The target is antirestriction protein ArdR from Gammaproteobacteria: MKAIVTIAQLIEALRSTAAKWRAGNQEHREGVVLVWDGEVYGWKNELRDPDSERPSAYALDKAGLIFRAEGGDDYNGAKAWVAVDPDTQ

The starting antibody Fv, numbered sequentially along each chain, is: VH: EVQLVQSGAEVKKPGSSVKVSCKASGGTFSDGDISWVRQAPGQGLEWMGVINPAAGITNYAQKFQGRVTITADESTSTAYMELSSLRSEDTAVYYCARSNEHHRYGGFLYWGQGTLVTVSS VL: NFMLTQPHSVSESPGKTVTISCTRSSGSIGSSYVQWYQQRPGSAPTTVIYEEGMRPSGVPDRFSGSIDSSSNSASLTISGLKTEDEADYYCQSYDKSVDSYVFGGGTKLTVL

Folding the sequences together gives this model.
Amino acid sequence: MKAIVTIAQLIEALRSTAAKWRAGNQEHREGVVLVWDGEVYGWKNELRDPDSERPSAYALDKAGLIFRAEGGDDYNGAKAWVAVDPDTQ
Amino acid sequence: EVQLVQSGAEVKKPGSSVKVSCKASGGTFSDGDISWVRQAPGQGLEWMGVINPAAGITNYAQKFQGRVTITADESTSTAYMELSSLRSEDTAVYYCARSNEHHRYGGFLYWGQGTLVTVSS
Amino acid sequence: NFMLTQPHSVSESPGKTVTISCTRSSGSIGSSYVQWYQQRPGSAPTTVIYEEGMRPSGVPDRFSGSIDSSSNSASLTISGLKTEDEADYYCQSYDKSVDSYVFGGGTKLTVL
């Protein structure tokens, strides 16, 4: 299995994964799709409550904007959702 | 793909203990937490406690603290729940349930078939 | 500590849509995930919704979960009701303040 090595490759993989999930879950066109280690594990009706997620979980909104759960730890959950900017490399 | 198979029904006297087993197959035993949930006749579901099999870390509902012991044996992929000092109100079906392996606080995805424990004099 | 309150029973005709509510007594419903379990008479529970809106493999898409912050509640919606949907339904969440899972009291769904 080939590792993801650039931010652009990560973003493409996340968007593809979320879009595939949404295609099979049409009632969830809104909200955010939650991804951990390349797999969809959850969905929320909006981006909220970072402390419910592990640090380094990703959230993707309907437009494909990507957020990473940052800060905190596995026990307390993350501190914030931080936008993943494709232009920061 | 994950299956949880529990030990058979038991009839116990008040004051004794019961130990129910829950054998997991499919997936990796240590990847998800195992909880125990009971249901008295005609009643709802009641969470008893949980074990993280990888770390051996347990947490018990306050109501059962001091009477329940949850253990896991990775070599046999089996979790156990022991409830001591049994009373008639402990008559219930006891379920094991396995959490989503990808994150904490996850819901139960797989349920055992249940074990009826009857406590009667 | 919070409690989850469900209606004791709901009923609806085959082919229609029913919604089962799950109201959290204190703290935000959204601060922990909500799960939904189905239990047919004489059977073990099975999971129909986990982590707010996810369906396990094999659960039909007519089952859906949602959250409403204004009422501090979660809902299980079942559309296109079938007679096999007649069961008890339990919501469940996690209380971080006491590191415990919390179940609702259950709702008996009667179809027709």

Every structure and binding outcome here comes from prediction, not measurement.

## Mutant 1: VH unchanged, VL Met54

Changing VL Met54 to Ile, in CDR-L2, lowers predicted affinity. Methionine rests against target Trp21, Val40, Tyr41 and Gly42, whereas the mutant cannot be placed reliably. A flexible, unbranched chain may fit this hydrophobic patch better.

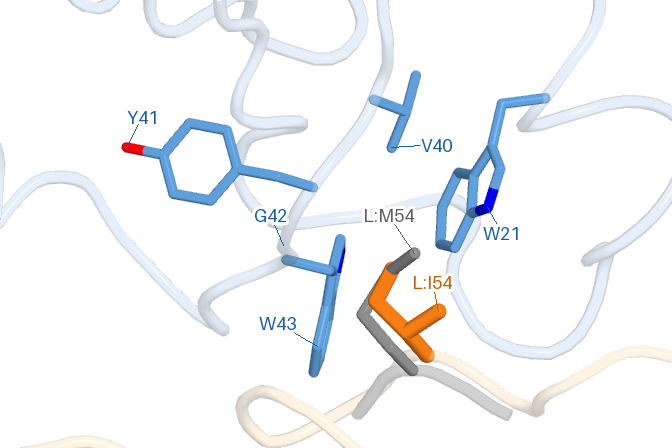
VL Met54 (gray) to Ile (orange), with target Trp21, Val40, Tyr41, Gly42 and Trp43 in blue. In every panel, a dashed line is a polar contact in that particular model; a bond that most other predictions lack is treated as absent in the text.

## Mutant 2: three loops

With VH His103 to Thr, VL Glu52 to Ser and VL Asp99 to Arg, the modelled interaction gets much weaker. His103 meets target Tyr41, Glu52 bonds to target Arg48 and the Asn45 backbone, and Asp99 has no consistent partner. The new geometry is uncertain, but losing the Arg48 salt bridge may contribute.

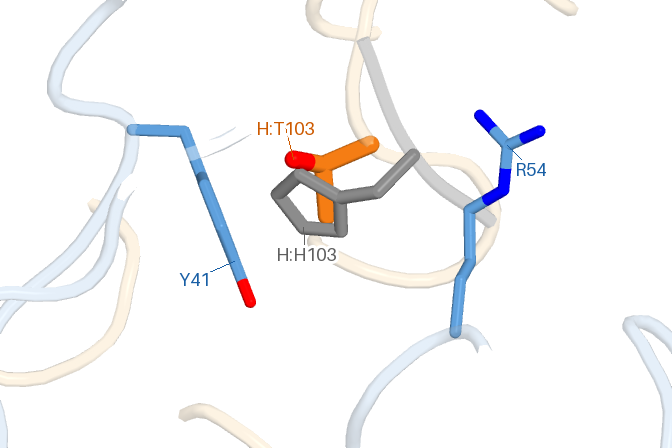
VH His103 to Thr, overlaid on the earlier pose, near target Tyr41 and Arg54.

## Mutant 3: VL Ser31 and Arg55

Predicted affinity falls with VL Ser31 to Gln and VL Arg55 to His. Originally, the Ser31 backbone in CDR-L1 hydrogen-bonds to target Ser52, while Arg55 engages target Asn25 and Glu27. No dependable pose emerges, though a mostly neutral histidine probably pairs poorly with glutamate.

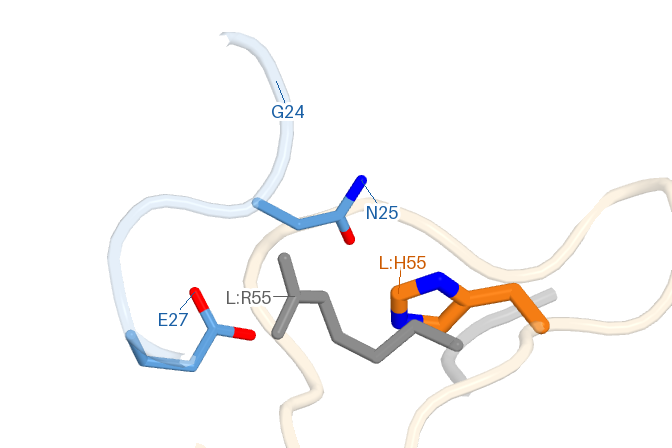
VL Arg55 to His, beside target Gly24, Asn25 and Glu27.

## Mutant 4: VH Asn100 and VL Arg55

Combining VH Asn100 to Arg with VL Arg55 to Val sharply weakens the modelled interaction. Asn100, in CDR-H3, only grazes target Tyr41, and valine cannot reproduce Arg55's salt bridge. The new contacts are unclear, and either mutation could be responsible.

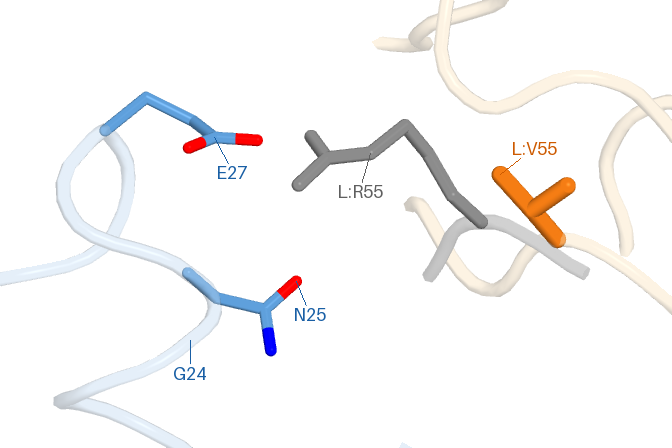
VL Arg55 to Val, beside target Gly24, Asn25 and Glu27.

## Mutant 5: two VL glycines

The modelled interaction gets weaker with VL Gly30 to Asn and VL Gly53 to Asn. The glycine backbones hydrogen-bond to target Arg48 and His28, respectively. Side chains might disturb these close approaches, although the mutant's placement is too uncertain to tell.

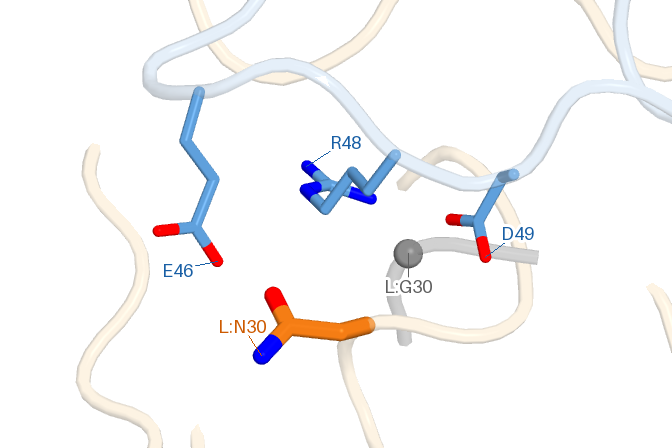
VL Gly30 to Asn, near target Glu46, Arg48 and Asp49.

## Mutant 6: VH Tyr105

Changing VH Tyr105 to Arg, in CDR-H3, raises predicted affinity, making this the best design so far. Both residues hydrogen-bond to the backbone of target Tyr75, so the contacts do not explain the gain.

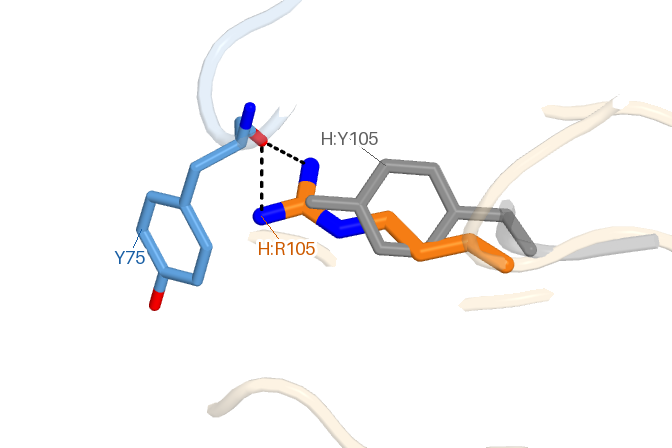
VH Tyr105 to Arg, beside target Tyr75.

## Mutant 7: VH Arg105 and two VL sites

With VH Arg105 to Leu, VL Gly30 to Thr and VL Glu51 to Asp, predicted affinity falls steeply. Beforehand, Arg105 and Gly30 bond to target Tyr75 and Arg48, and Glu51 brushes target Tyr41, Gly42 and Trp43. Leucine's side chain cannot hydrogen-bond, but without a trustworthy pose the cause stays open.

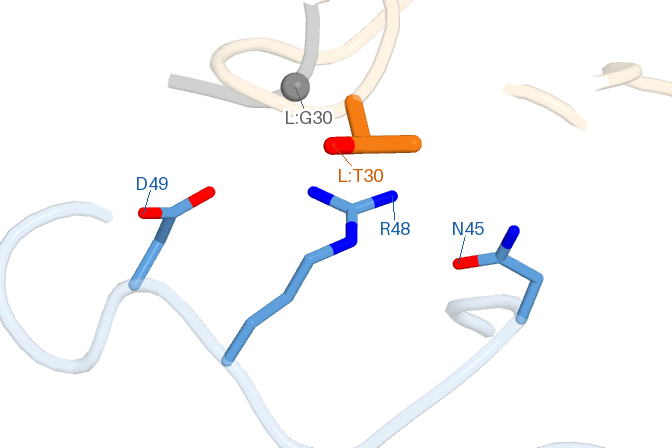
VL Gly30 to Thr, near target Asn45, Arg48 and Asp49.

## Mutant 8: VH His103 and Arg104

Pairing VH His103 to Gly with VH Arg104 to Tyr makes the modelled interaction much weaker. In the best design so far, His103 lies against target Tyr41 and Ser52, bonding to the latter's backbone, and Arg104 leans on target Tyr75. What replaces these contacts is unresolved, leaving the loss unexplained.

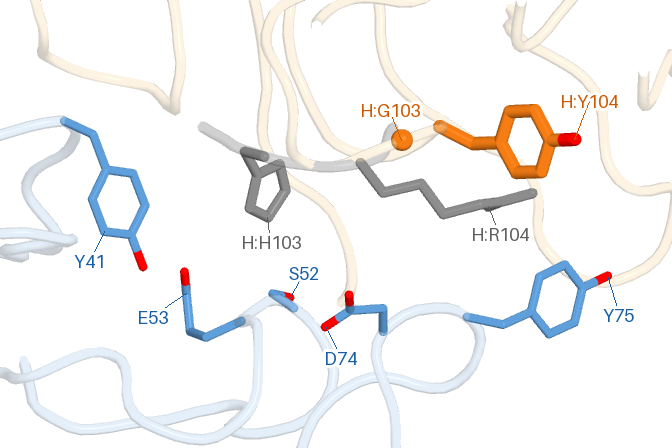
VH His103 to Gly and Arg104 to Tyr, overlaid on the earlier pose, near target Tyr41, Ser52 and Tyr75.

## Mutant 9: VL Met54

VL Met54 to Lys brings a large fall in predicted affinity. The mutant has no reliable pose, but lysine would put a charge where methionine meets target Trp21, Val40 and Tyr41. Burying that charge is probably costlier than accommodating isoleucine's shape.

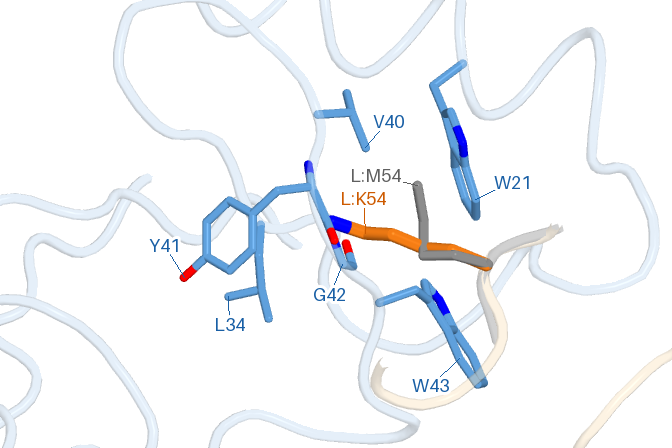
VL Met54 to Lys, overlaid on the earlier pose, near target Trp21, Leu34, Val40 and Tyr41.

## Mutant 10: three CDR-H3 sites

With VH Glu101 to Pro, His102 to Lys and Arg104 to Tyr, predicted affinity rises, and all three carry forward. Pro101 grazes target Arg54, where glutamate had no regular contact. Lys102 keeps histidine's contacts with target Trp36 and Tyr41, and Tyr104 reaches target Asp74 as well as Tyr75, though VL Tyr33 leaves target Leu34. A stiffer loop or broader packing may help.

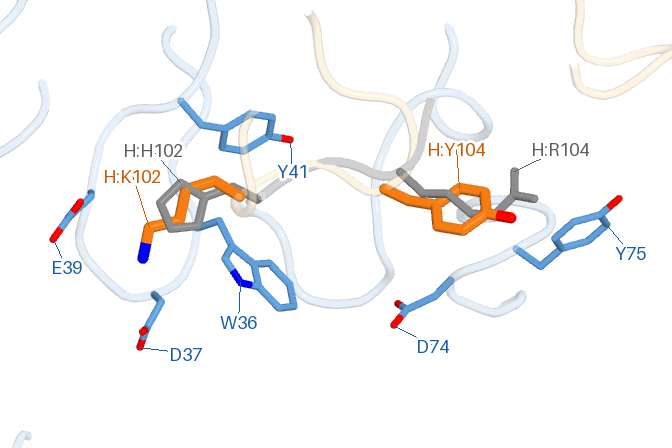
VH His102 to Lys and Arg104 to Tyr, with target Trp36, Tyr41, Asp74 and Tyr75.

## Mutant 11: VH Lys102 and His103

VH Lys102 to Tyr and VH His103 to Ser together strengthen the modelled interaction, and both are kept. Tyr102 extends beyond target Trp36 and Tyr41 to Asp37 and Glu39, suggesting that a broad ring suits this surface. Ser103 gives up histidine's bond to target Ser52, but both new residues bond through their backbones to target Arg54. VH Tyr104 also trades packing against target Tyr75 for Ser52 and Glu53, so the gain may involve the whole loop.

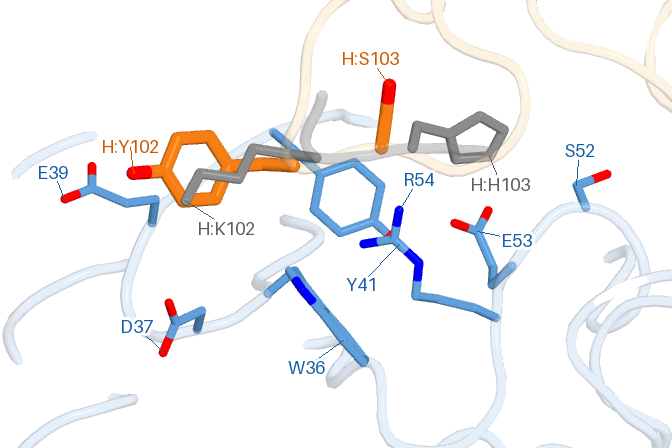
VH Lys102 to Tyr and His103 to Ser, with target Trp36, Asp37, Glu39, Tyr41 and Arg54.

## Mutant 12: VH Ser103 and VL Arg55

Predicted affinity falls sharply with VH Ser103 to Met and VL Arg55 to Ser. Met103 only skims the target, and VH positions 102 and 103 lose their backbone bonds to target Arg54. VL Ser55 holds neither target Asn25 nor Glu27. Both losses plausibly matter.

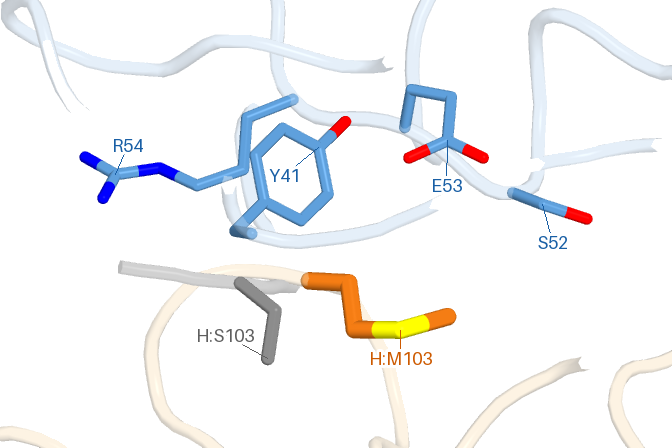
VH Ser103 to Met, near target Tyr41, Ser52, Glu53 and Arg54.

## Mutant 13: two VH tyrosines and VL Glu52

With VH Tyr102 to Lys, VH Tyr104 to Arg and VL Glu52 to Asp, the modelled interaction gets far weaker. Lys102 gains a salt bridge to target Glu39 but loses Asp37 and Arg54, while Arg104 still bonds to the target backbone. VL Asp52 loses glutamate's bonds to target Asn45 and Arg48. The new charge pair apparently cannot compensate.

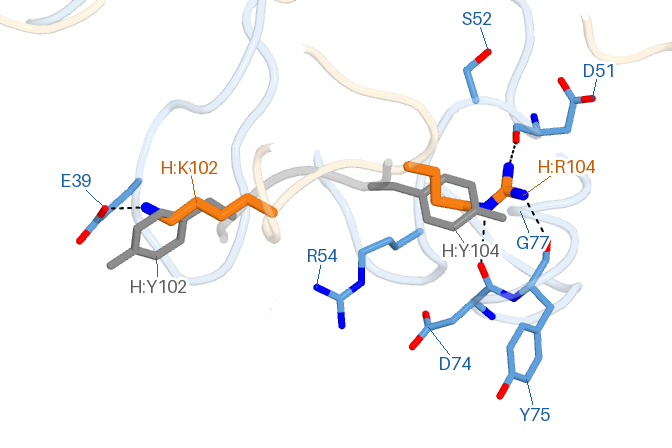
VH Tyr102 to Lys and Tyr104 to Arg, with target Glu39, Asp51, Arg54, Asp74 and Tyr75.

## Mutant 14: VL Arg55

On its own, VL Arg55 to Gly greatly lowers predicted affinity. The hydrogen bond to target Asn25 and salt bridge to Glu27 vanish, and VL Asp61 now sits near that like-charged glutamate. This suggests that losing arginine also hurts the combinations containing His, Val or Ser here.

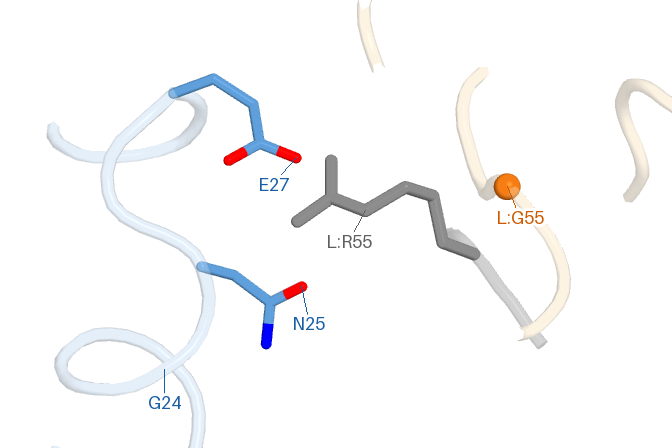
VL Arg55 to Gly, beside target Gly24, Asn25 and Glu27.

## Mutant 15: VL Glu52

The modelled interaction gets much weaker with VL Glu52 to Asp alone. Aspartate keeps the salt bridge to target Arg48 but loses packing against Trp43 and Lys44 and the bond to the Asn45 backbone. Some CDR-H3 contacts go too. With charge unchanged, glutamate's extra methylene probably supplies necessary reach.

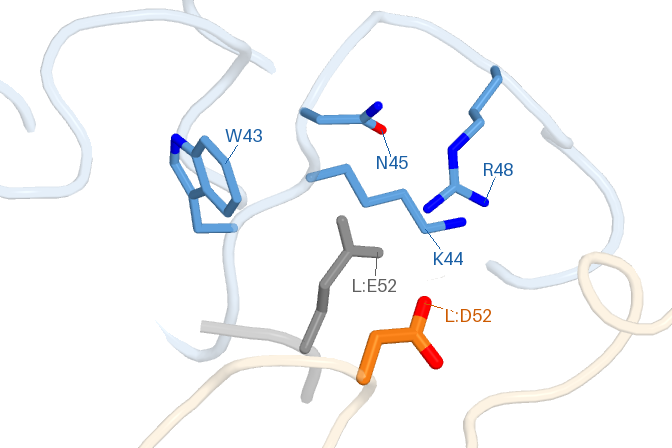
VL Glu52 to Asp, with target Trp43, Lys44, Asn45 and Arg48.

## Mutant 16: VL Gly53

Changing VL Gly53 to Asp lowers predicted affinity. Aspartate retains the backbone bond to target His28 and adds contact with Trp43, but VL Glu51 loses its backbone bond to that tryptophan and VL Glu52 its packing there. Despite gains elsewhere, a side chain here seems to unsettle its neighbours.

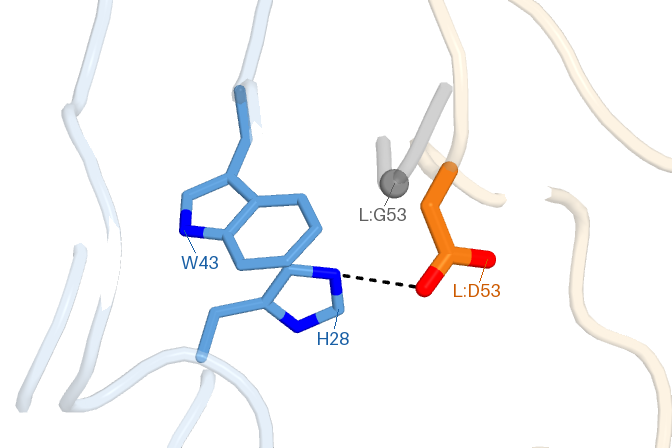
VL Gly53 to Asp, beside target His28 and Trp43.

## Mutant 17: VH Ser103

Predicted affinity rises with VH Ser103 to Gly, which is kept. The backbone bond to target Arg54 survives, while serine's contact with target Tyr41 and VL Lys96's bonds to target Asp51 disappear. These changes do not explain the gain, though glycine may ease loop strain. Gly103 and Tyr104 also occur together in mutant 8, so their value appears to depend on VH positions 101 and 102.

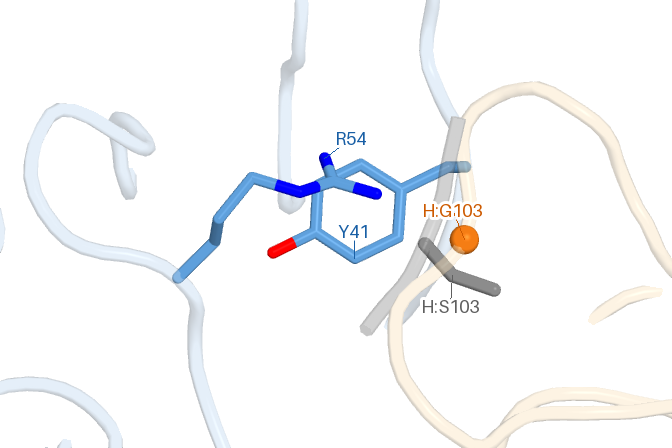
VH Ser103 to Gly, near target Tyr41 and Arg54.

## What the predictions favor

Mutant 17 is the best overall, with predicted affinity far above the start. It carries VH Pro101, Tyr102, Gly103, Tyr104 and Arg105, with VL unchanged: VH: EVQLVQSGAEVKKPGSSVKVSCKASGGTFSDGDISWVRQAPGQGLEWMGVINPAAGITNYAQKFQGRVTITADESTSTAYMELSSLRSEDTAVYYCARSNPYGYRGGFLYWGQGTLVTVSS VL: NFMLTQPHSVSESPGKTVTISCTRSSGSIGSSYVQWYQQRPGSAPTTVIYEEGMRPSGVPDRFSGSIDSSSNSASLTISGLKTEDEADYYCQSYDKSVDSYVFGGGTKLTVL

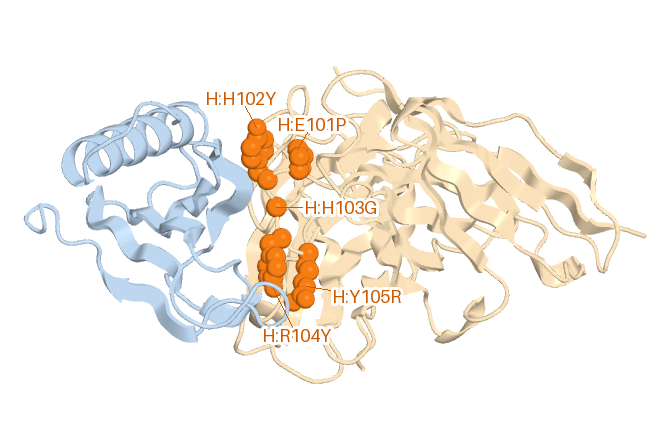
The final complex, with the target pale blue, the binder pale orange and side chains differing from the start as orange spheres.

In VL, the predictions favor an intact CDR-L2. Glu51 pairs its backbone with target Trp43, a long acidic Glu52 reaches target Asn45 and Arg48, and a small Gly53 approaches target His28. Flexible, nonpolar Met54 covers the patch around target Trp21, and positive Arg55 meets target Asn25 and Glu27. From CDR-L1, Gly30 and Tyr33 add bonds to target Arg48 and Glu53.

In VH, they favor two aromatic residues flanking a small one: Tyr102 against target Trp36, Asp37 and Glu39, Gly103 bonding to target Arg54, and Tyr104 spanning the target segments around Glu53 and Asp74. Arg105 bonds to the target Tyr75 backbone. Only Gly103 and Arg105 show their benefit as single mutations, while Pro101 and the tyrosines are supported in combinations.

The predictions argue against shortening VL Glu52, enlarging VL Gly53, putting branching or charge at VL Met54, and removing VL Arg55. They also favor judging CDR-H3 residues together, since the same pair can fare very differently beside different neighbours.